A minibinder against an Acidobacteriaceae CheX-like protein

The surface covered by the binder was largely helical, with exposed methionine and aromatic side chains, several glutamates along its margins and a histidine-bearing loop at one end. It belonged to a chemotaxis phosphatase CheX-like domain-containing protein from Acidobacteriaceae, and the sequence used may represent a single domain. All structures and changes in binding described here were computed, and none was measured.

Target sequence: MSVEQISATLQTAMTEVLESMCFILPGEPVDMAAFAGEPWMEHTLTFHGPEEGRFGIRAPRPVAVRIASDFLGEDPVDLSEQQVGEVMNELANMVCGNVLGHCYHDHAFALTSPTMMNPVTQEQGAQFDWEEGVLVAWVKTY

Starting binder, 70 residues: MSEREEFERDLREVRRRLEELREKAKDPEQERAVDFAERYAELEEKEGKNPKLGRDLVWDYLERVERLFR

Modelled complex:
């Protein structure tokens, strides 16, 4: 699978999951100055089957809070850090499952429970942009 | 029965169980959990290209919702 094909698959998976689960559509890239000084949250899991590897997503913390707010139907001020982390874990699971579904049509996989990564990795992947945020997803096979 | 037919049958059963849970929901958290699982099942129905993985994930999410109703 080429670098371009991997990136396109990641983009498709993020689009499908974000649109369906969070009602987020691609749009104009957000001004990253809005997130200056904000930490990023990164959540990773491993997958096991006919191919083995690691998958991750990351976003600026304010974006993760906004995603969690949309996901849970709660005001951002009412969300705990644990709730935000749990939503990001679910997002990682869904995007990873969708990526593997696109790449390996008839194969079973076992996914580990996603966890927050500290420090963030800076793995290169695909970027999904919209007016209010950015999400990066990456995959690395062993 | 084909793997696709089994997948579609599983999706129908999952949706049926989610409808029952929706009728039992007592608070917004339970309602949102049902809505989440329904949206995920719909995503897999529309976009799922791996029936084996999709079935596993759909059943996993249903089971998590059911635990919220214990």

The binder engaged this surface through its second and third helices and the loop joining them. Each variant carried one or more replacements in the binder and was compared with the parent, the best design up to that point.

The replacement p.Phe36Arg was disfavored by the calculation. In the parent, Phe36 on helix 2 lay against target Met21, Phe71 and Met94. The variant could not be placed reliably, so its contacts were unknown, but a charged group was probably a poor match for this nonpolar patch.

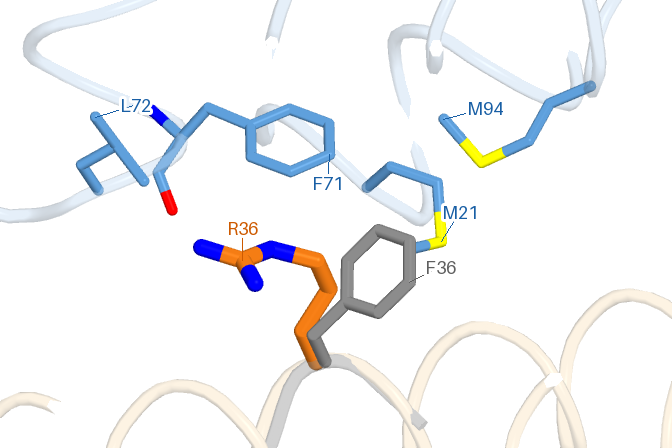
The p.Phe36Arg variant laid onto the parent's pose near target Met21, Phe71, Leu72 and Met94, with the old side chain gray, the new one orange and target residues blue. In every panel, a dashed line is a polar contact in that particular model; the text counts only contacts that most of the models share.

Combining p.Arg32Ile, p.Arg39Lys and p.Asn50Asp left the ranking essentially unchanged. On helix 2, Ile32 lost the arginine's salt bridge to target Glu74 and hydrogen bond to the Leu72 backbone, but touched Leu72, Glu86 and Val87. Lys39 retained target Met21 and exchanged Phe23 for Phe71. In the loop, Asp50 kept none of the asparagine's contacts, including hydrogen bonds to the backbone of target Tyr104 and His107. The pose shifted, and gains may have offset losses. The parent was retained.

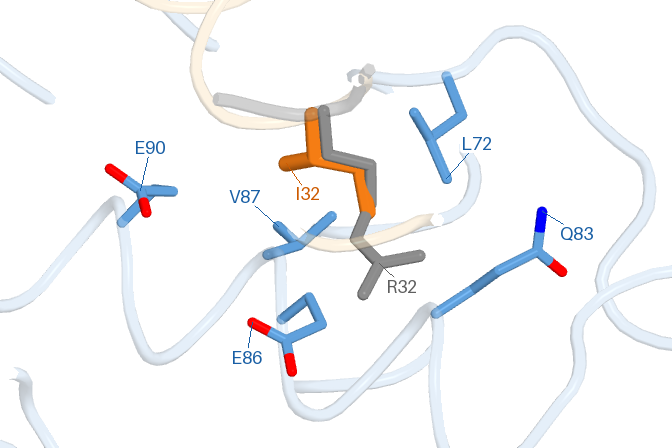
The p.Arg32Ile replacement near target Leu72, Glu86 and Val87, with the old binder laid onto the new pose.

The p.Pro51Ala variant, altered at the start of helix 3, also ranked about level with the parent and was not kept. Proline had no persistent target contact, and alanine only grazed target Asp106. Binder Lys49 and Lys52 lost hydrogen bonds to the target loop while Lys52 gained contact with target Ala108, suggesting a local rearrangement with little net effect.

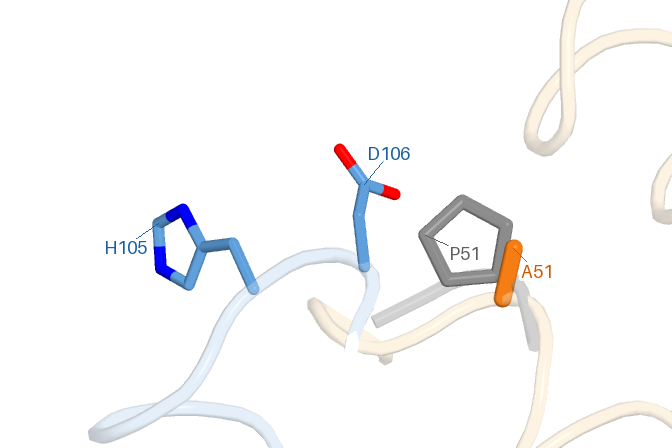
The p.Pro51Ala replacement beside target His105 and Asp106.

A predicted loss followed p.Phe36Thr, for which no dependable binding arrangement emerged. Threonine is short, polar and beta-branched, and it probably could not cover target Met21, Phe71 and Met94 as the ring had. Together with the arginine result, this suggested that position 36 needed a sizeable nonpolar side chain.

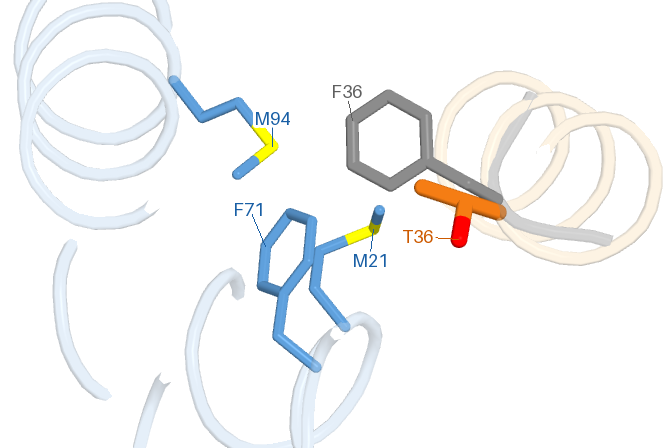
The p.Phe36Thr variant laid onto the parent's pose, with target Met21, Phe71 and Met94.

With p.Arg64His, the design ranked lower. Arg64 on helix 3 had formed a salt bridge with target Glu90. Histidine is shorter and mostly uncharged at neutral pH, so it was unlikely to sustain that pairing, although the variant's position on the target was too uncertain to confirm this.

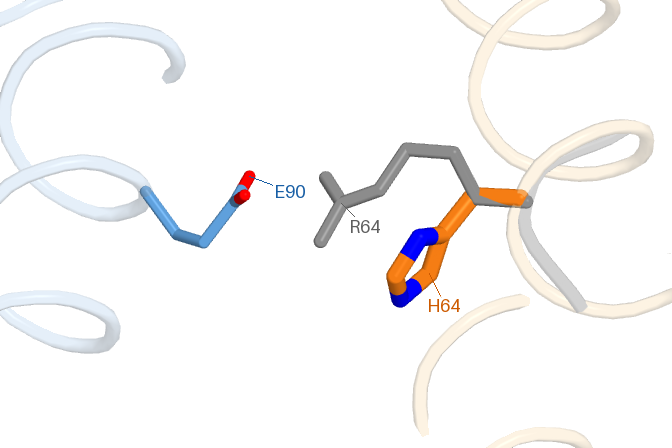
The p.Arg64His variant laid onto the parent's pose, with target Glu90.

The calculation disfavored p.Tyr40Arg. The Tyr40 ring on helix 2 had rested against target Met21 and Met94, whose flexible, sulfur-containing side chains are good partners for aromatic groups. No trustworthy model of the complex was obtained, and the introduction of a charge beside these methionines was a plausible cause.

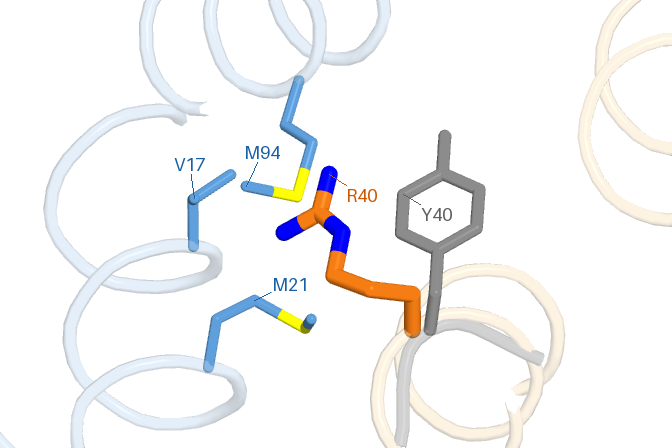
The p.Tyr40Arg variant laid onto the parent's pose, with target Val17, Met21 and Met94.

The variant carrying p.Arg39Met, p.Lys49Arg and p.Lys52Phe ranked below the parent. Arg39 had contacted target Met21 and Phe23. Lys49 in the binder loop had touched target His102 and hydrogen-bonded through its backbone to His105, while Lys52 on helix 3 had met target Asp106 and His107 and bonded to the Asp106 backbone. The new pose was unresolved, and no single replacement could be held responsible.

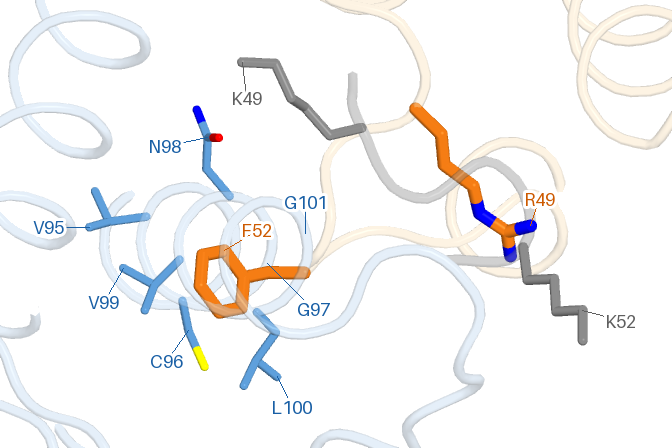
The p.Lys49Arg and p.Lys52Phe replacements laid onto the parent's pose, with target residues Val95 through Gly101.

Introducing p.Glu47Ile on helix 2 produced a predicted gain. Glu47 had placed its negative charge close to target Glu16, and isoleucine preserved the contact, presumably without the repulsion. The pose also shifted, with binder Arg32 leaving target Leu72 and Glu74 to touch Gln83 and form a salt bridge with Glu86, so the benefit may not have been purely local. This variant became the parent.

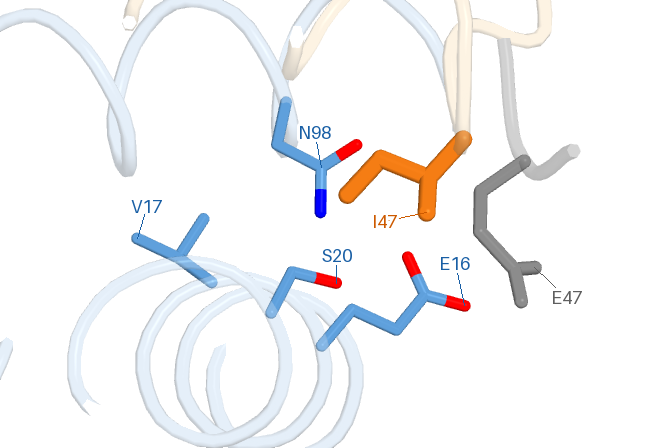
The p.Glu47Ile replacement with target Glu16, Val17, Ser20 and Asn98.

Together, p.Arg32Lys and p.Leu53Gln caused a large predicted loss. In the parent, Arg32 engaged target Gln83 and Glu86, and Leu53 on helix 3 sat against target Leu100 and Phe109. The variant could not be positioned with confidence. Lysine conserved the charge whereas glutamine brought a polar amide to a hydrophobic site, making the latter the likelier cause, but neither was tested alone.

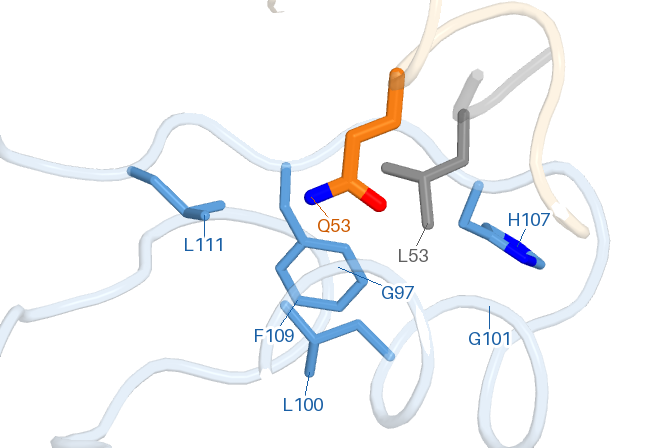
The p.Leu53Gln replacement with target Gly97, Leu100, Phe109 and Leu111.

The helix 3 pair p.Lys52Ile and p.Asp56Gln was favored by the calculation. Ile52 gave up the lysine's salt bridge to target Asp106 but lay against both Asp106 and Ala108. Asp56 had only brushed target Ala108 and Phe109, whereas the longer glutamine, which can donate hydrogen bonds, bonded to the Phe109 backbone. Binder Asn50 also gained a hydrogen bond to the backbone of target His107. The two contributions could not be separated, and both replacements were carried forward.

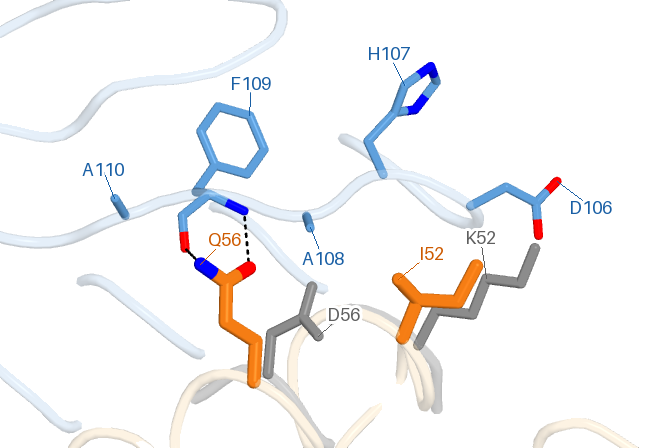
The p.Lys52Ile and p.Asp56Gln replacements along target residues Asp106 through Ala110.

The p.Leu43Met variant, changed on helix 2, ranked higher and became the parent. Leucine had contacted target Val17, Met21 and Met94. Methionine kept the latter two, and binder Ile47 took up contact with Val17, while binder Arg39 lost a hydrogen bond to the backbone of target Met21. An unbranched side chain may have fitted the patch more easily, but the contacts did not clearly explain the gain.

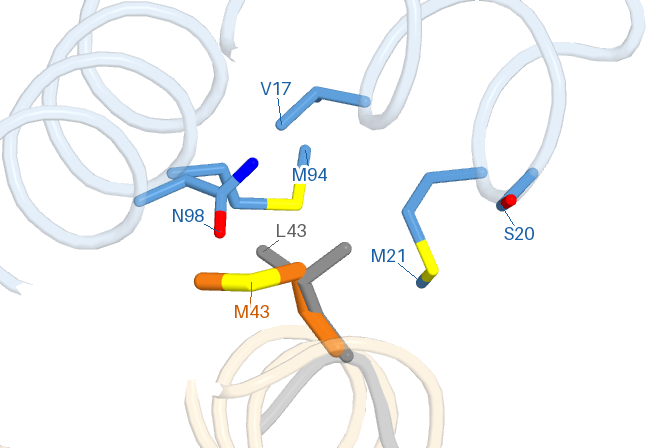
The p.Leu43Met replacement with target Val17, Ser20, Met21 and Met94.

A variant with p.Ile47Lys, p.Gly48Ser and p.Tyr61Leu ranked far lower. Ile47 had touched target Glu16, Val17 and Asn98, of which lysine kept only Glu16. Position 48 in the binder loop made no lasting contact as either glycine or serine. On helix 3, Leu61 lost the tyrosine's hydrogen bond to target Glu90 and scarcely reached that residue. The pose shifted, returning binder Arg32 to target Glu74.

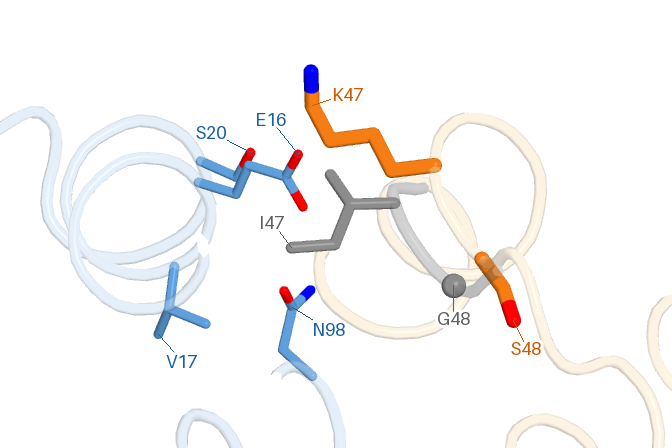
The p.Ile47Lys and p.Gly48Ser replacements near target Glu16, Val17, Ser20 and Asn98.

On its own, p.Ile47Lys was strongly disfavored. Lysine again touched target Glu16 without forming a salt bridge, the contacts with Val17 and Asn98 disappeared, and the binder moved. An opposite charge near Glu16 was therefore not sufficient, and in this parent the packing supplied by isoleucine appeared more valuable.

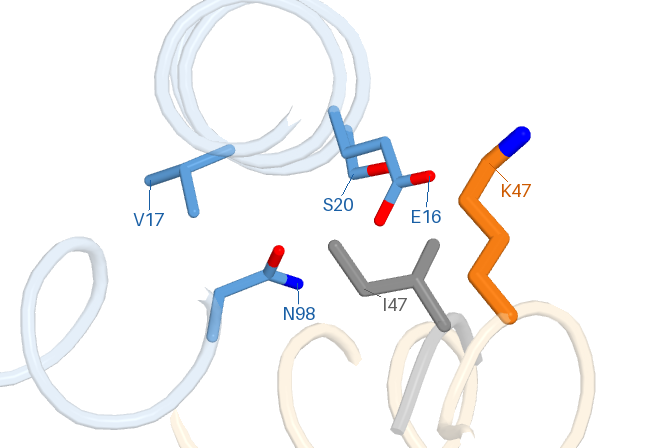
The p.Ile47Lys replacement with target Glu16, Val17, Ser20 and Asn98.

Tested singly, p.Tyr61Leu likewise gave a large predicted loss. Tyrosine had both leaned against and hydrogen-bonded to target Glu90, whereas leucine, shorter and lacking a hydroxyl, made only marginal contact. In the shifted pose, binder Arg32 lost target Gln83 and Glu86, and binder Phe36 lost target Leu72. The tyrosine may have helped hold this parent in its orientation.

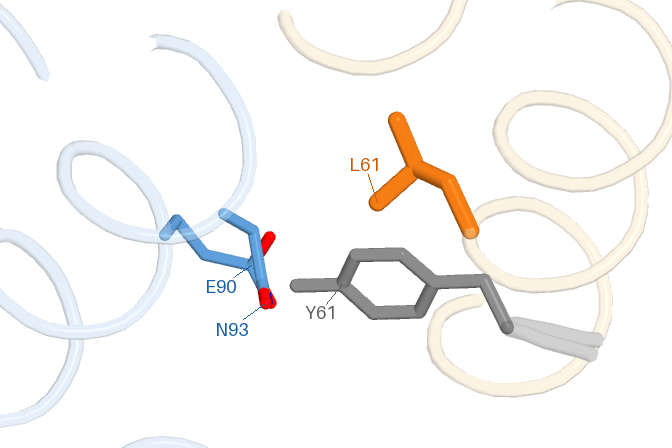
The p.Tyr61Leu replacement with target Glu90 and Asn93.

The combination of p.Glu42Asp, p.Lys49Leu and p.Tyr61Trp fell far below the parent in the ranking. Shortening residue 42 on helix 2 removed its contact with target Met21. Leu49 still touched target His102 but could not maintain the salt bridge that Lys49 made with target Glu16 in this parent. Trp61 stayed against target Glu90 without the hydrogen bond. The pose shifted, and any of these losses could have contributed.

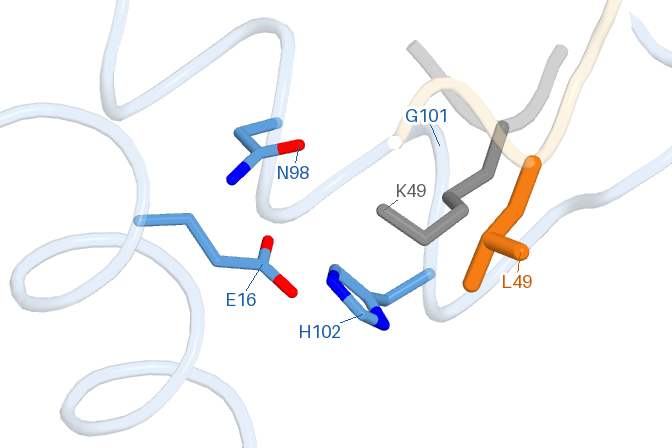
The p.Lys49Leu replacement with target Glu16, Asn98, Gly101 and His102.

When p.Phe36Met, p.Ile47Lys and p.Tyr61Leu were combined, the variant ranked higher and was adopted. Phe36 had by then spanned target Phe71, Leu72, Glu86, Val87 and Glu90, whereas Met36 contacted only Phe71. Lys47 touched target Glu16 and gained a hydrogen bond to Ser20, and Leu61 lightly contacted target Glu90 and Met94. The binder shifted, pairing its Arg32 with target Glu74, Arg39 with target Phe23 and Tyr40 with target Met21. Since two of these replacements had each been strongly disfavored alone, the flexible methionine may have allowed a fit that accommodated them. It was never tested singly, however, and the contacts did not fully explain the reversal.

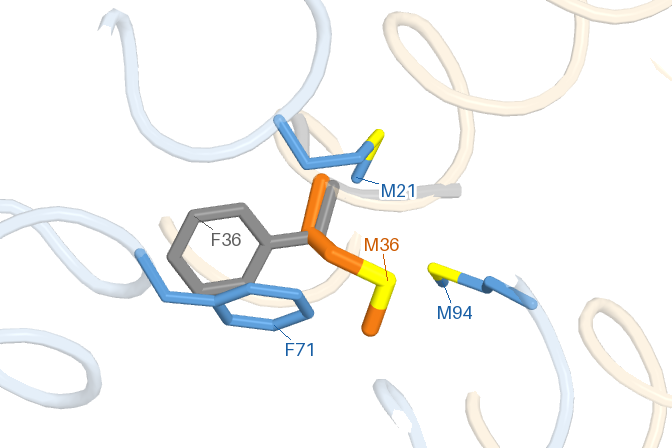
The p.Phe36Met replacement near target Met21, Phe71 and Met94, with the old binder laid onto the new pose.

This variant was the best design overall, ranking far above the start with a confidently predicted interface. It carried p.Phe36Met, p.Leu43Met, p.Glu47Lys, p.Lys52Ile, p.Asp56Gln and p.Tyr61Leu.

Final binder: MSEREEFERDLREVRRRLEELREKAKDPEQERAVDMAERYAEMEEKKGKNPILGRQLVWDLLERVERLFR

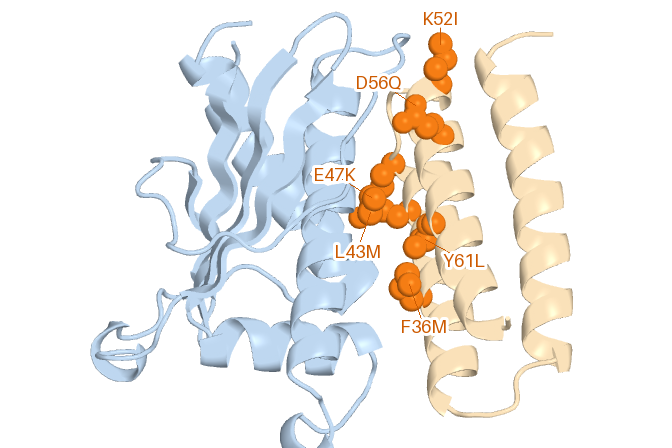
The whole final complex, with the target pale blue, the binder pale orange and side chains that differ from the start shown as orange spheres.

For this target, the predictions favored sizeable, largely nonpolar side chains at binder positions 36, 40 and 43, covering target Val17, Met21, Phe71 and Met94. Methionine or phenylalanine served at 36, depending on its companions, with tyrosine at 40 and methionine at 43. At the target loop, the favored designs combined Leu53 against target Leu100 and Phe109, Ile52 along target Asp106 to Ala108, and backbone-directed hydrogen bonds from Asn50 and Gln56. At the acidic margins, they retained Arg64 for target Glu90 and Arg32 for target Glu74 or Glu86, although Arg32 was replaced without net cost in one combination.

The predictions argued against arginine at 36 or 40, threonine at 36, histidine at 64, an acidic residue at 47 facing target Glu16 and, less certainly, a polar residue at 53. Positions 47 and 61 depended on context. Isoleucine and tyrosine were favored there alongside Phe36, while lysine and leucine were favored only as a set with Met36.